# Side-chain chemistry at a nanobody interface with a cold shock domain

The surface covered by the binder combined a hydrophobic strand near the target's N-terminus, an acidic loop, and neighbouring strands bearing both nonpolar and charged side chains. The target was a cold shock domain-containing protein from Actinomycetota, and the binder a nanobody. All structures and binding effects described here were computed, not measured in a laboratory.

Target sequence: MGPIGLGVVVGFDEHAGYGTLRDDAGHEIFFHCTAIVDGSRTIETGTRVAFNITPGRRGDDEAGAVTALG

Starting binder: QVQLVESGGGLAQAGGSLRLSCAASGRTSSILVMAWFRQPPGKEREFVAAGELSGDKTYYADSVKGRFTISRDNAKNTVYLQMNSLKPEDTAVYYCAAIVEDENRRYLVFSYWGQGTQVTVSS

Numbering runs sequentially along each chain, not by an antibody scheme. Initially, the binder's CDR3 lay against the target's N-terminal strand and acidic loop, while CDR2 met target R48 and L69. Each candidate carried substitutions in the best design so far and was compared with it.

## 1. Y107K/L108N

Y107K/L108N pushed predicted binding downward. In CDR3, Y107 had packed against target H27, I29, I53 and D61 and hydrogen-bonded to D61, whereas lysine made no lasting contact. N108 stayed beside target D24 and A25, so the missing ring was the likelier cause.

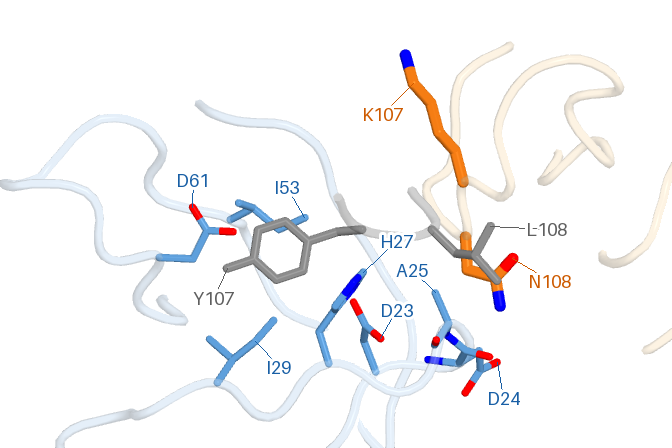
Y107K/L108N near target D24, H27 and D61, with old side chains gray, new ones orange and target residues blue. These views use one predicted model apiece and draw its polar contacts as dashes; the description keeps to bonds found in a majority of the models.

## 2. Y59I/Y107F/L108F/F110L

For Y59I/Y107F/L108F/F110L, the predicted binding outlook was neutral. The binder adopted a different pose: F107 moved to target V37, F108 met a patch including target I4 and F51, and L110 lost steady contact. The tie therefore said little about these side chains at the original site.

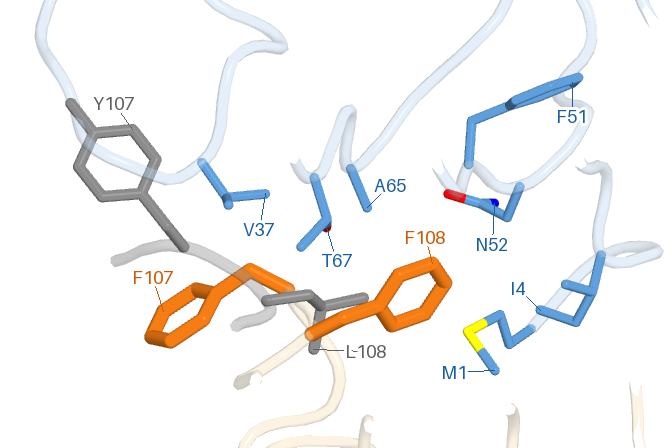
L108F and Y107F near target I4, V37 and F51, with the old binder laid onto the new pose.

## 3. Y59R/L108I

Introducing Y59R/L108I sharply lowered predicted affinity, and no reliable pose emerged. Y59, in CDR2, had rested on target R48 and L69. Arginine there may have been repelled by R48, although the branched isoleucine could also have disturbed CDR3.

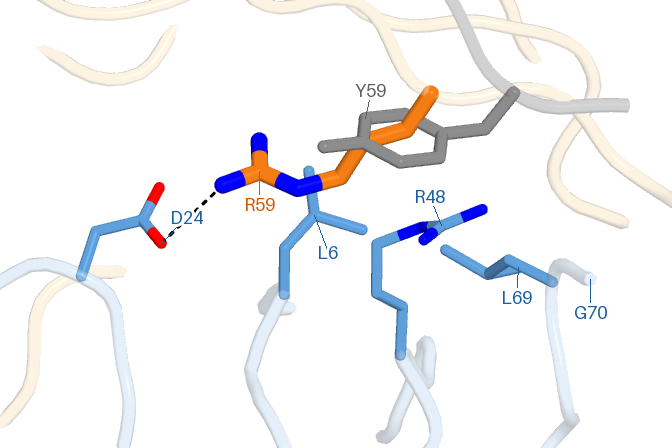
Y59R beside target R48, L69 and G70.

## 4. T58N/F110W

The T58N/F110W candidate was predicted to bind far more loosely and could not be placed with confidence. T58 had only grazed target G70, but F110 had packed on target I4 and L6 and shared a backbone hydrogen bond with I4. Tryptophan was perhaps too bulky for that arrangement.

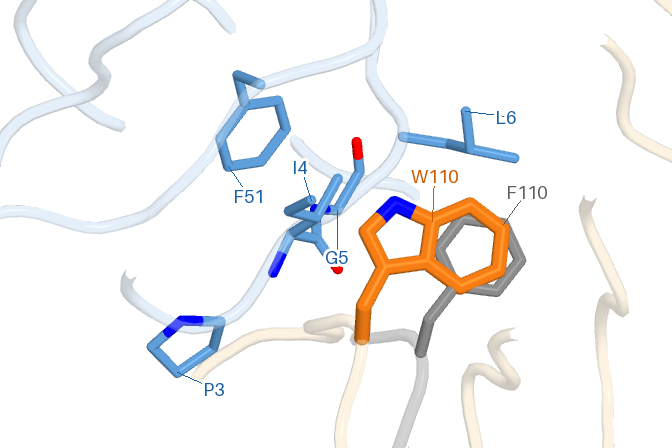
F110W beside target I4, G5 and L6.

## 5. V33T/R106K

V33T/R106K gave a better predicted binder. K106 kept the backbone hydrogen bond to target H27 and added a salt bridge with target D61, while T33, in CDR1, eased away from target L6. The new charge pair plausibly helped, though neither substitution was tested alone. Both were carried forward.

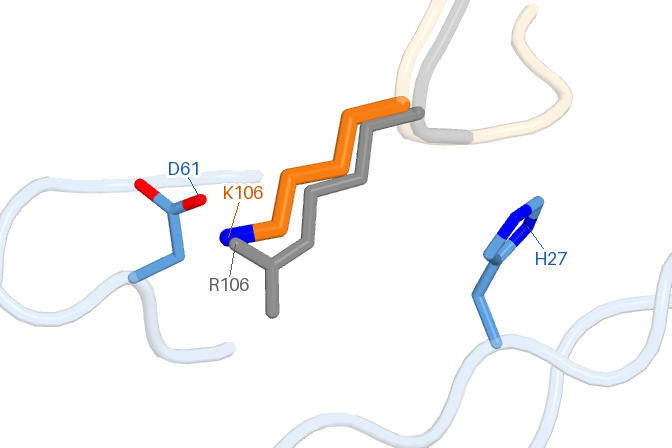
R106K with target H27 and D61.

## 6. G55S/I99E

When G55S/I99E was applied, predicted binding stayed about level. Position 55 remained off the interface. E99 gave up isoleucine's packing on target L6 and brought a like charge near target D24, costs perhaps offset by new packing of binder F110 on target G5. Neither substitution was kept.

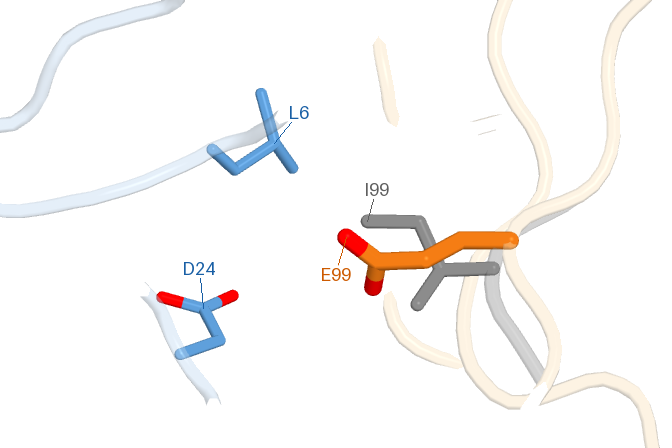
I99E near target L6 and D24.

## 7. I99H/Y107R

I99H/Y107R drove predicted binding steeply downward, leaving no credible pose. The pair replaced two side chains that had packed on nonpolar surface, at target L6 and at target I29 and I53, with more polar ones. Their separate effects could not be resolved.

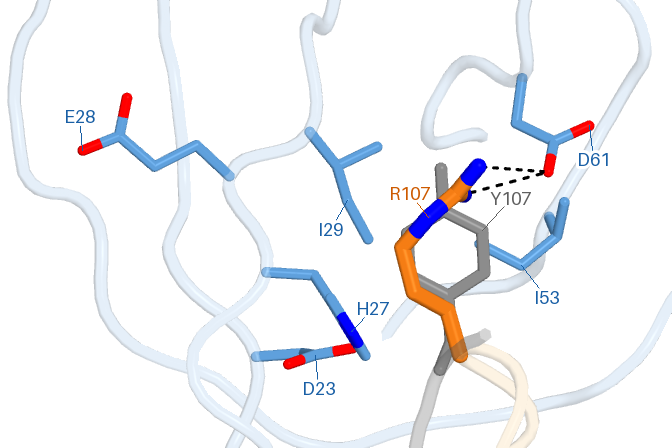
Y107R among target H27, I29, I53 and D61.

## 8. T33E/Y107L

The outlook for T33E/Y107L was negative for predicted binding. Leucine still packed on target H27, I29 and I53 but could not hydrogen-bond to D61. E33 placed an acid near target D24, and the salt bridge from binder E52 to target R48 disappeared, so both substitutions may have contributed.

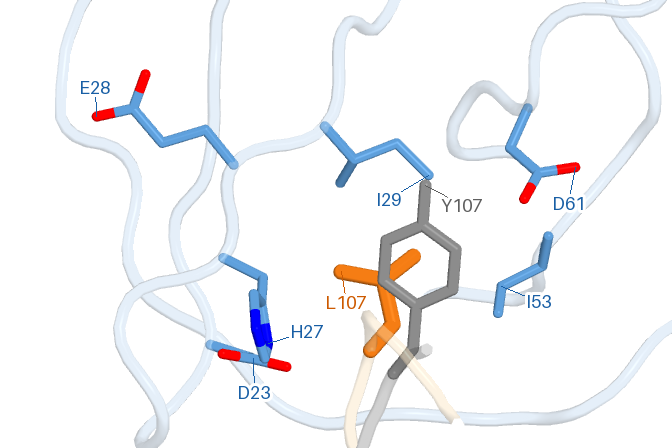
Y107L among target H27, I29, I53 and D61.

## 9. T58A/F110G

Introducing T58A/F110G greatly reduced predicted affinity, with no dependable pose. Glycine removed the ring that had covered target I4 and L6, and its flexibility may have loosened the backbone pairing. The peripheral position 58 seemed less likely to be responsible.

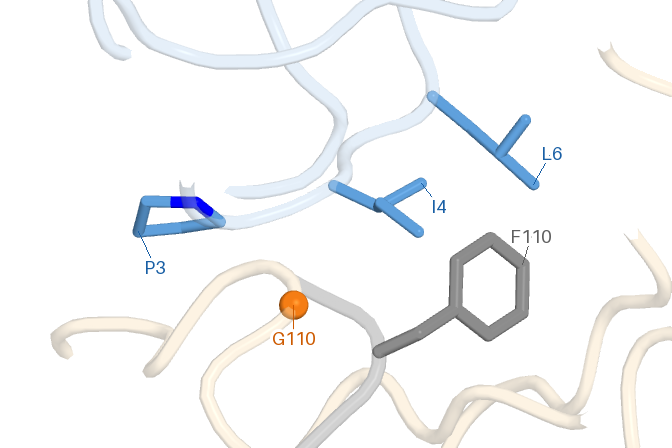
F110G beside target P3, I4 and L6.

## 10. Y59Q/F110V

Y59Q/F110V was modelled as a much looser binder whose placement was uncertain. Two aromatic contacts were replaced at once, and the smaller side chains presumably covered less of target R48 and L69 at one site and target I4 and L6 at the other.

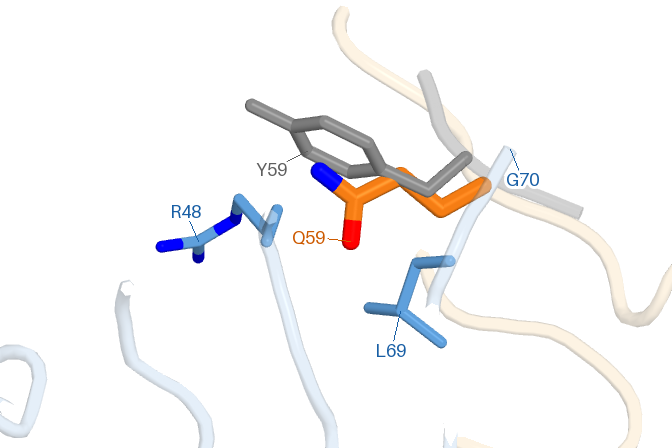
Y59Q beside target R48, L69 and G70.

## 11. Y59A/F110Y

Y59A/F110Y made a far worse predicted binder, again without a trustworthy pose. Alanine could hardly replace a ring against target R48 and L69, while tyrosine added a hydroxyl near the nonpolar target I4 and L6. Either could explain the loss.

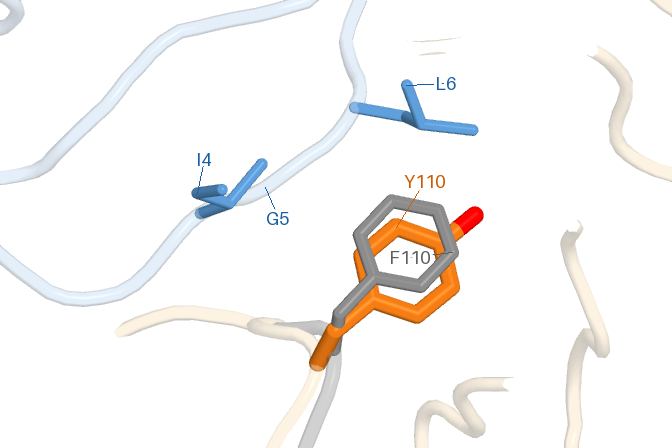
F110Y beside target I4, G5 and L6.

## 12. A50V/Y59F

With A50V/Y59F, expected binding remained roughly flat. F59 preserved the packing on target R48 and L69 and also touched G70, suggesting that the hydroxyl was dispensable. Binder V50 merely brushed target L6 and L69. The pair was not adopted.

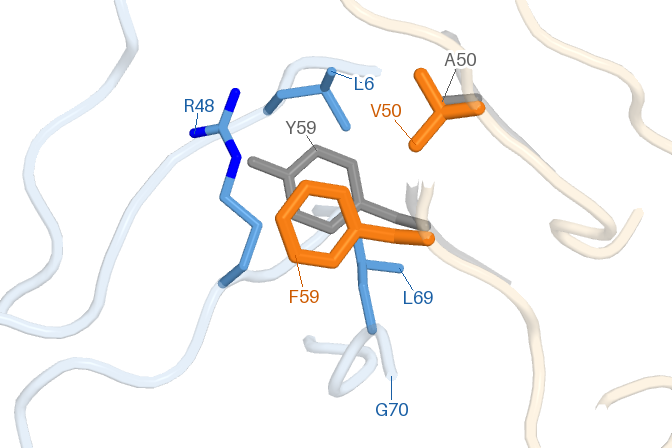
Y59F and A50V near target L6, R48, L69 and G70.

## 13. E52K/Y59L/Y107W/F110L

E52K/Y59L/Y107W/F110L sent predicted binding far downward, and no convincing pose was found. Lysine reversed the charge that had paired with target R48, while three aromatic contact residues changed size or shape. No single cause could be assigned.

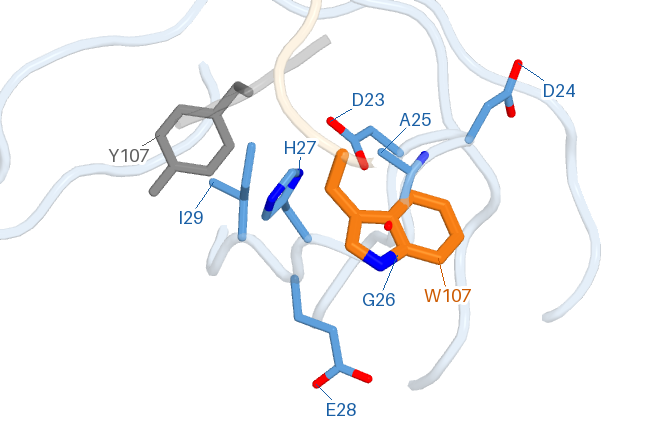
Y107W near target D23, H27 and I29, with the variant laid onto the earlier design's pose.

## 14. S30I/S54E/E103P/L108P

For S30I/S54E/E103P/L108P, the predicted binding outlook was positive. Only P108 held steady contact, packing on target D23, D24 and A25 without leucine's backbone hydrogen bond to D23. Binder K106 lost its bonds to target H27 and D61, so the contacts did not explain the gain. The prolines may have stiffened CDR3 in a suitable shape. All four substitutions were carried forward.

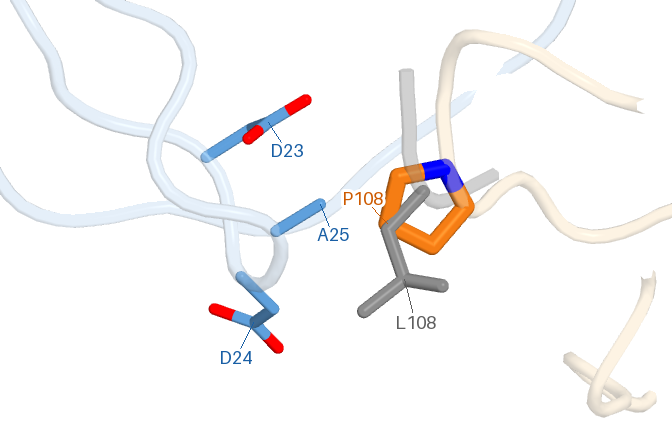
L108P against target D23, D24 and A25.

## 15. Y59F/Y107R

Introducing Y59F/Y107R lowered predicted affinity. F59 kept tyrosine's contacts, while R107 formed salt bridges with target D23 and D61 but stopped packing on H27. Because Y59F had been tolerated earlier, arginine was the likelier cause: charge pairing apparently did not make up for the ring.

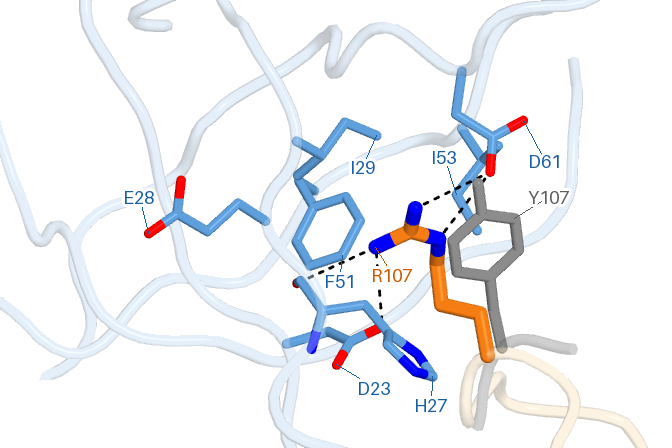
Y107R among target D23, H27, I29 and D61.

## 16. I99E/E101D

The I99E/E101D candidate was predicted to bind more tightly. This time E99 packed on target L6 and D24, despite sharing the latter's charge, while D101 made no steady contact. Binder T33 settled onto target L6, and binder E52 no longer lay close to target D24. Since I99E had appeared in a neutral candidate, the gain may have depended on E101D or the intervening changes. Both substitutions were carried forward.

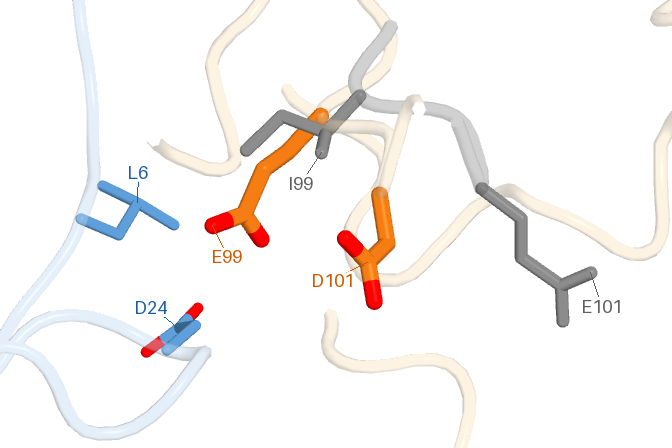
I99E and E101D, with target L6 and D24.

## 17. K106T/Y107L

K106T/Y107L yielded a far worse predicted binder with no reliable pose. K106 had been only lightly touching target H27 and D61, yet Y107L had previously kept a pose with lysine beside it. Losing both the positive charge and the tyrosine hydroxyl may have left D61 without a partner.

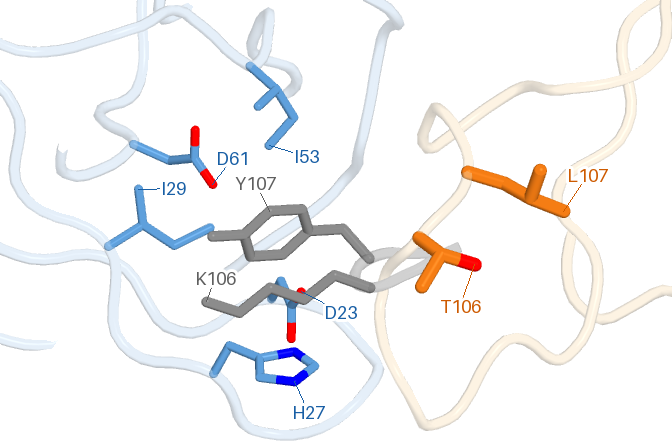
Y107L and K106T near target H27 and D61, with the variant laid onto the earlier design's pose.

## 18. E99Y/Y107N

When E99Y/Y107N was applied, predicted binding went down. Y99 packed on target G5 and L6 and hydrogen-bonded to D24, and binder K106 regained its salt bridge with target D61. However, the short N107 only skimmed the site that tyrosine had filled, which probably outweighed these gains.

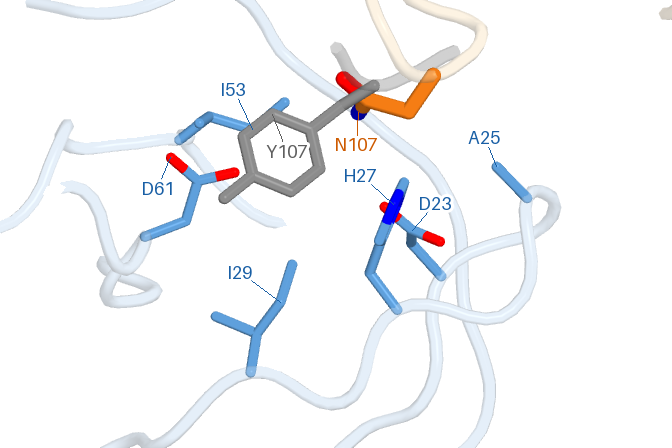
Y107N near target D23, A25, H27 and I53.

## The resulting design

The best design overall was candidate 16, carrying S30I/V33T/S54E/I99E/E101D/E103P/R106K/L108P. It was predicted to bind far better than the starting nanobody, and its interface was modelled with confidence.

Final binder: QVQLVESGGGLAQAGGSLRLSCAASGRTSIILTMAWFRQPPGKEREFVAAGELEGDKTYYADSVKGRFTISRDNAKNTVYLQMNSLKPEDTAVYYCAAEVDDPNRKYPVFSYWGQGTQVTVSS

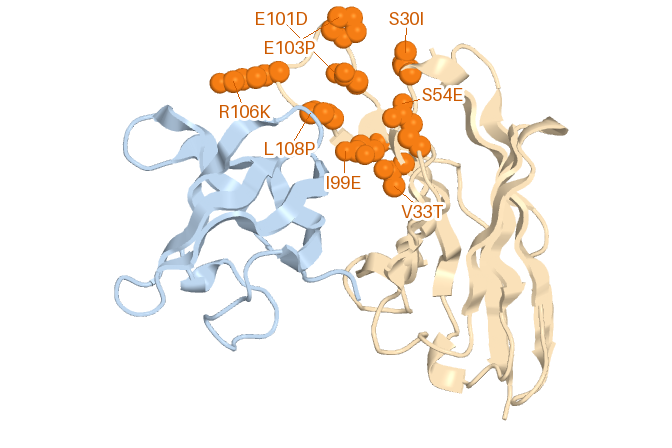
The whole final complex, with the target pale blue, the binder pale orange and side chains that differ from the start as orange spheres.

## What the predictions favored

Three aromatic binder positions appeared to carry the interface, although none was varied alone. The predictions favored tyrosine at 107, packing on target H27, I29 and I53 while hydrogen-bonding to D61. They favored phenylalanine at 110, covering target I4 and L6 and pairing backbones with I4, and either tyrosine or phenylalanine at 59, against target R48 and L69.

Around these, binder F37, V109 and W113 supplied nonpolar packing on target I4, and binder E52 supplied an acid for target R48. The improved designs also had threonine at 33, lysine at 106, proline at 108 against the acidic loop, and glutamate at 99, each introduced alongside other substitutions.

The predictions argued against charged, smaller or bulkier replacements at 107, any departure from phenylalanine at 110, and non-aromatic residues at 59. The only candidate that made such changes without a predicted loss adopted a different pose. Added salt bridges did not appear to compensate for lost aromatic packing.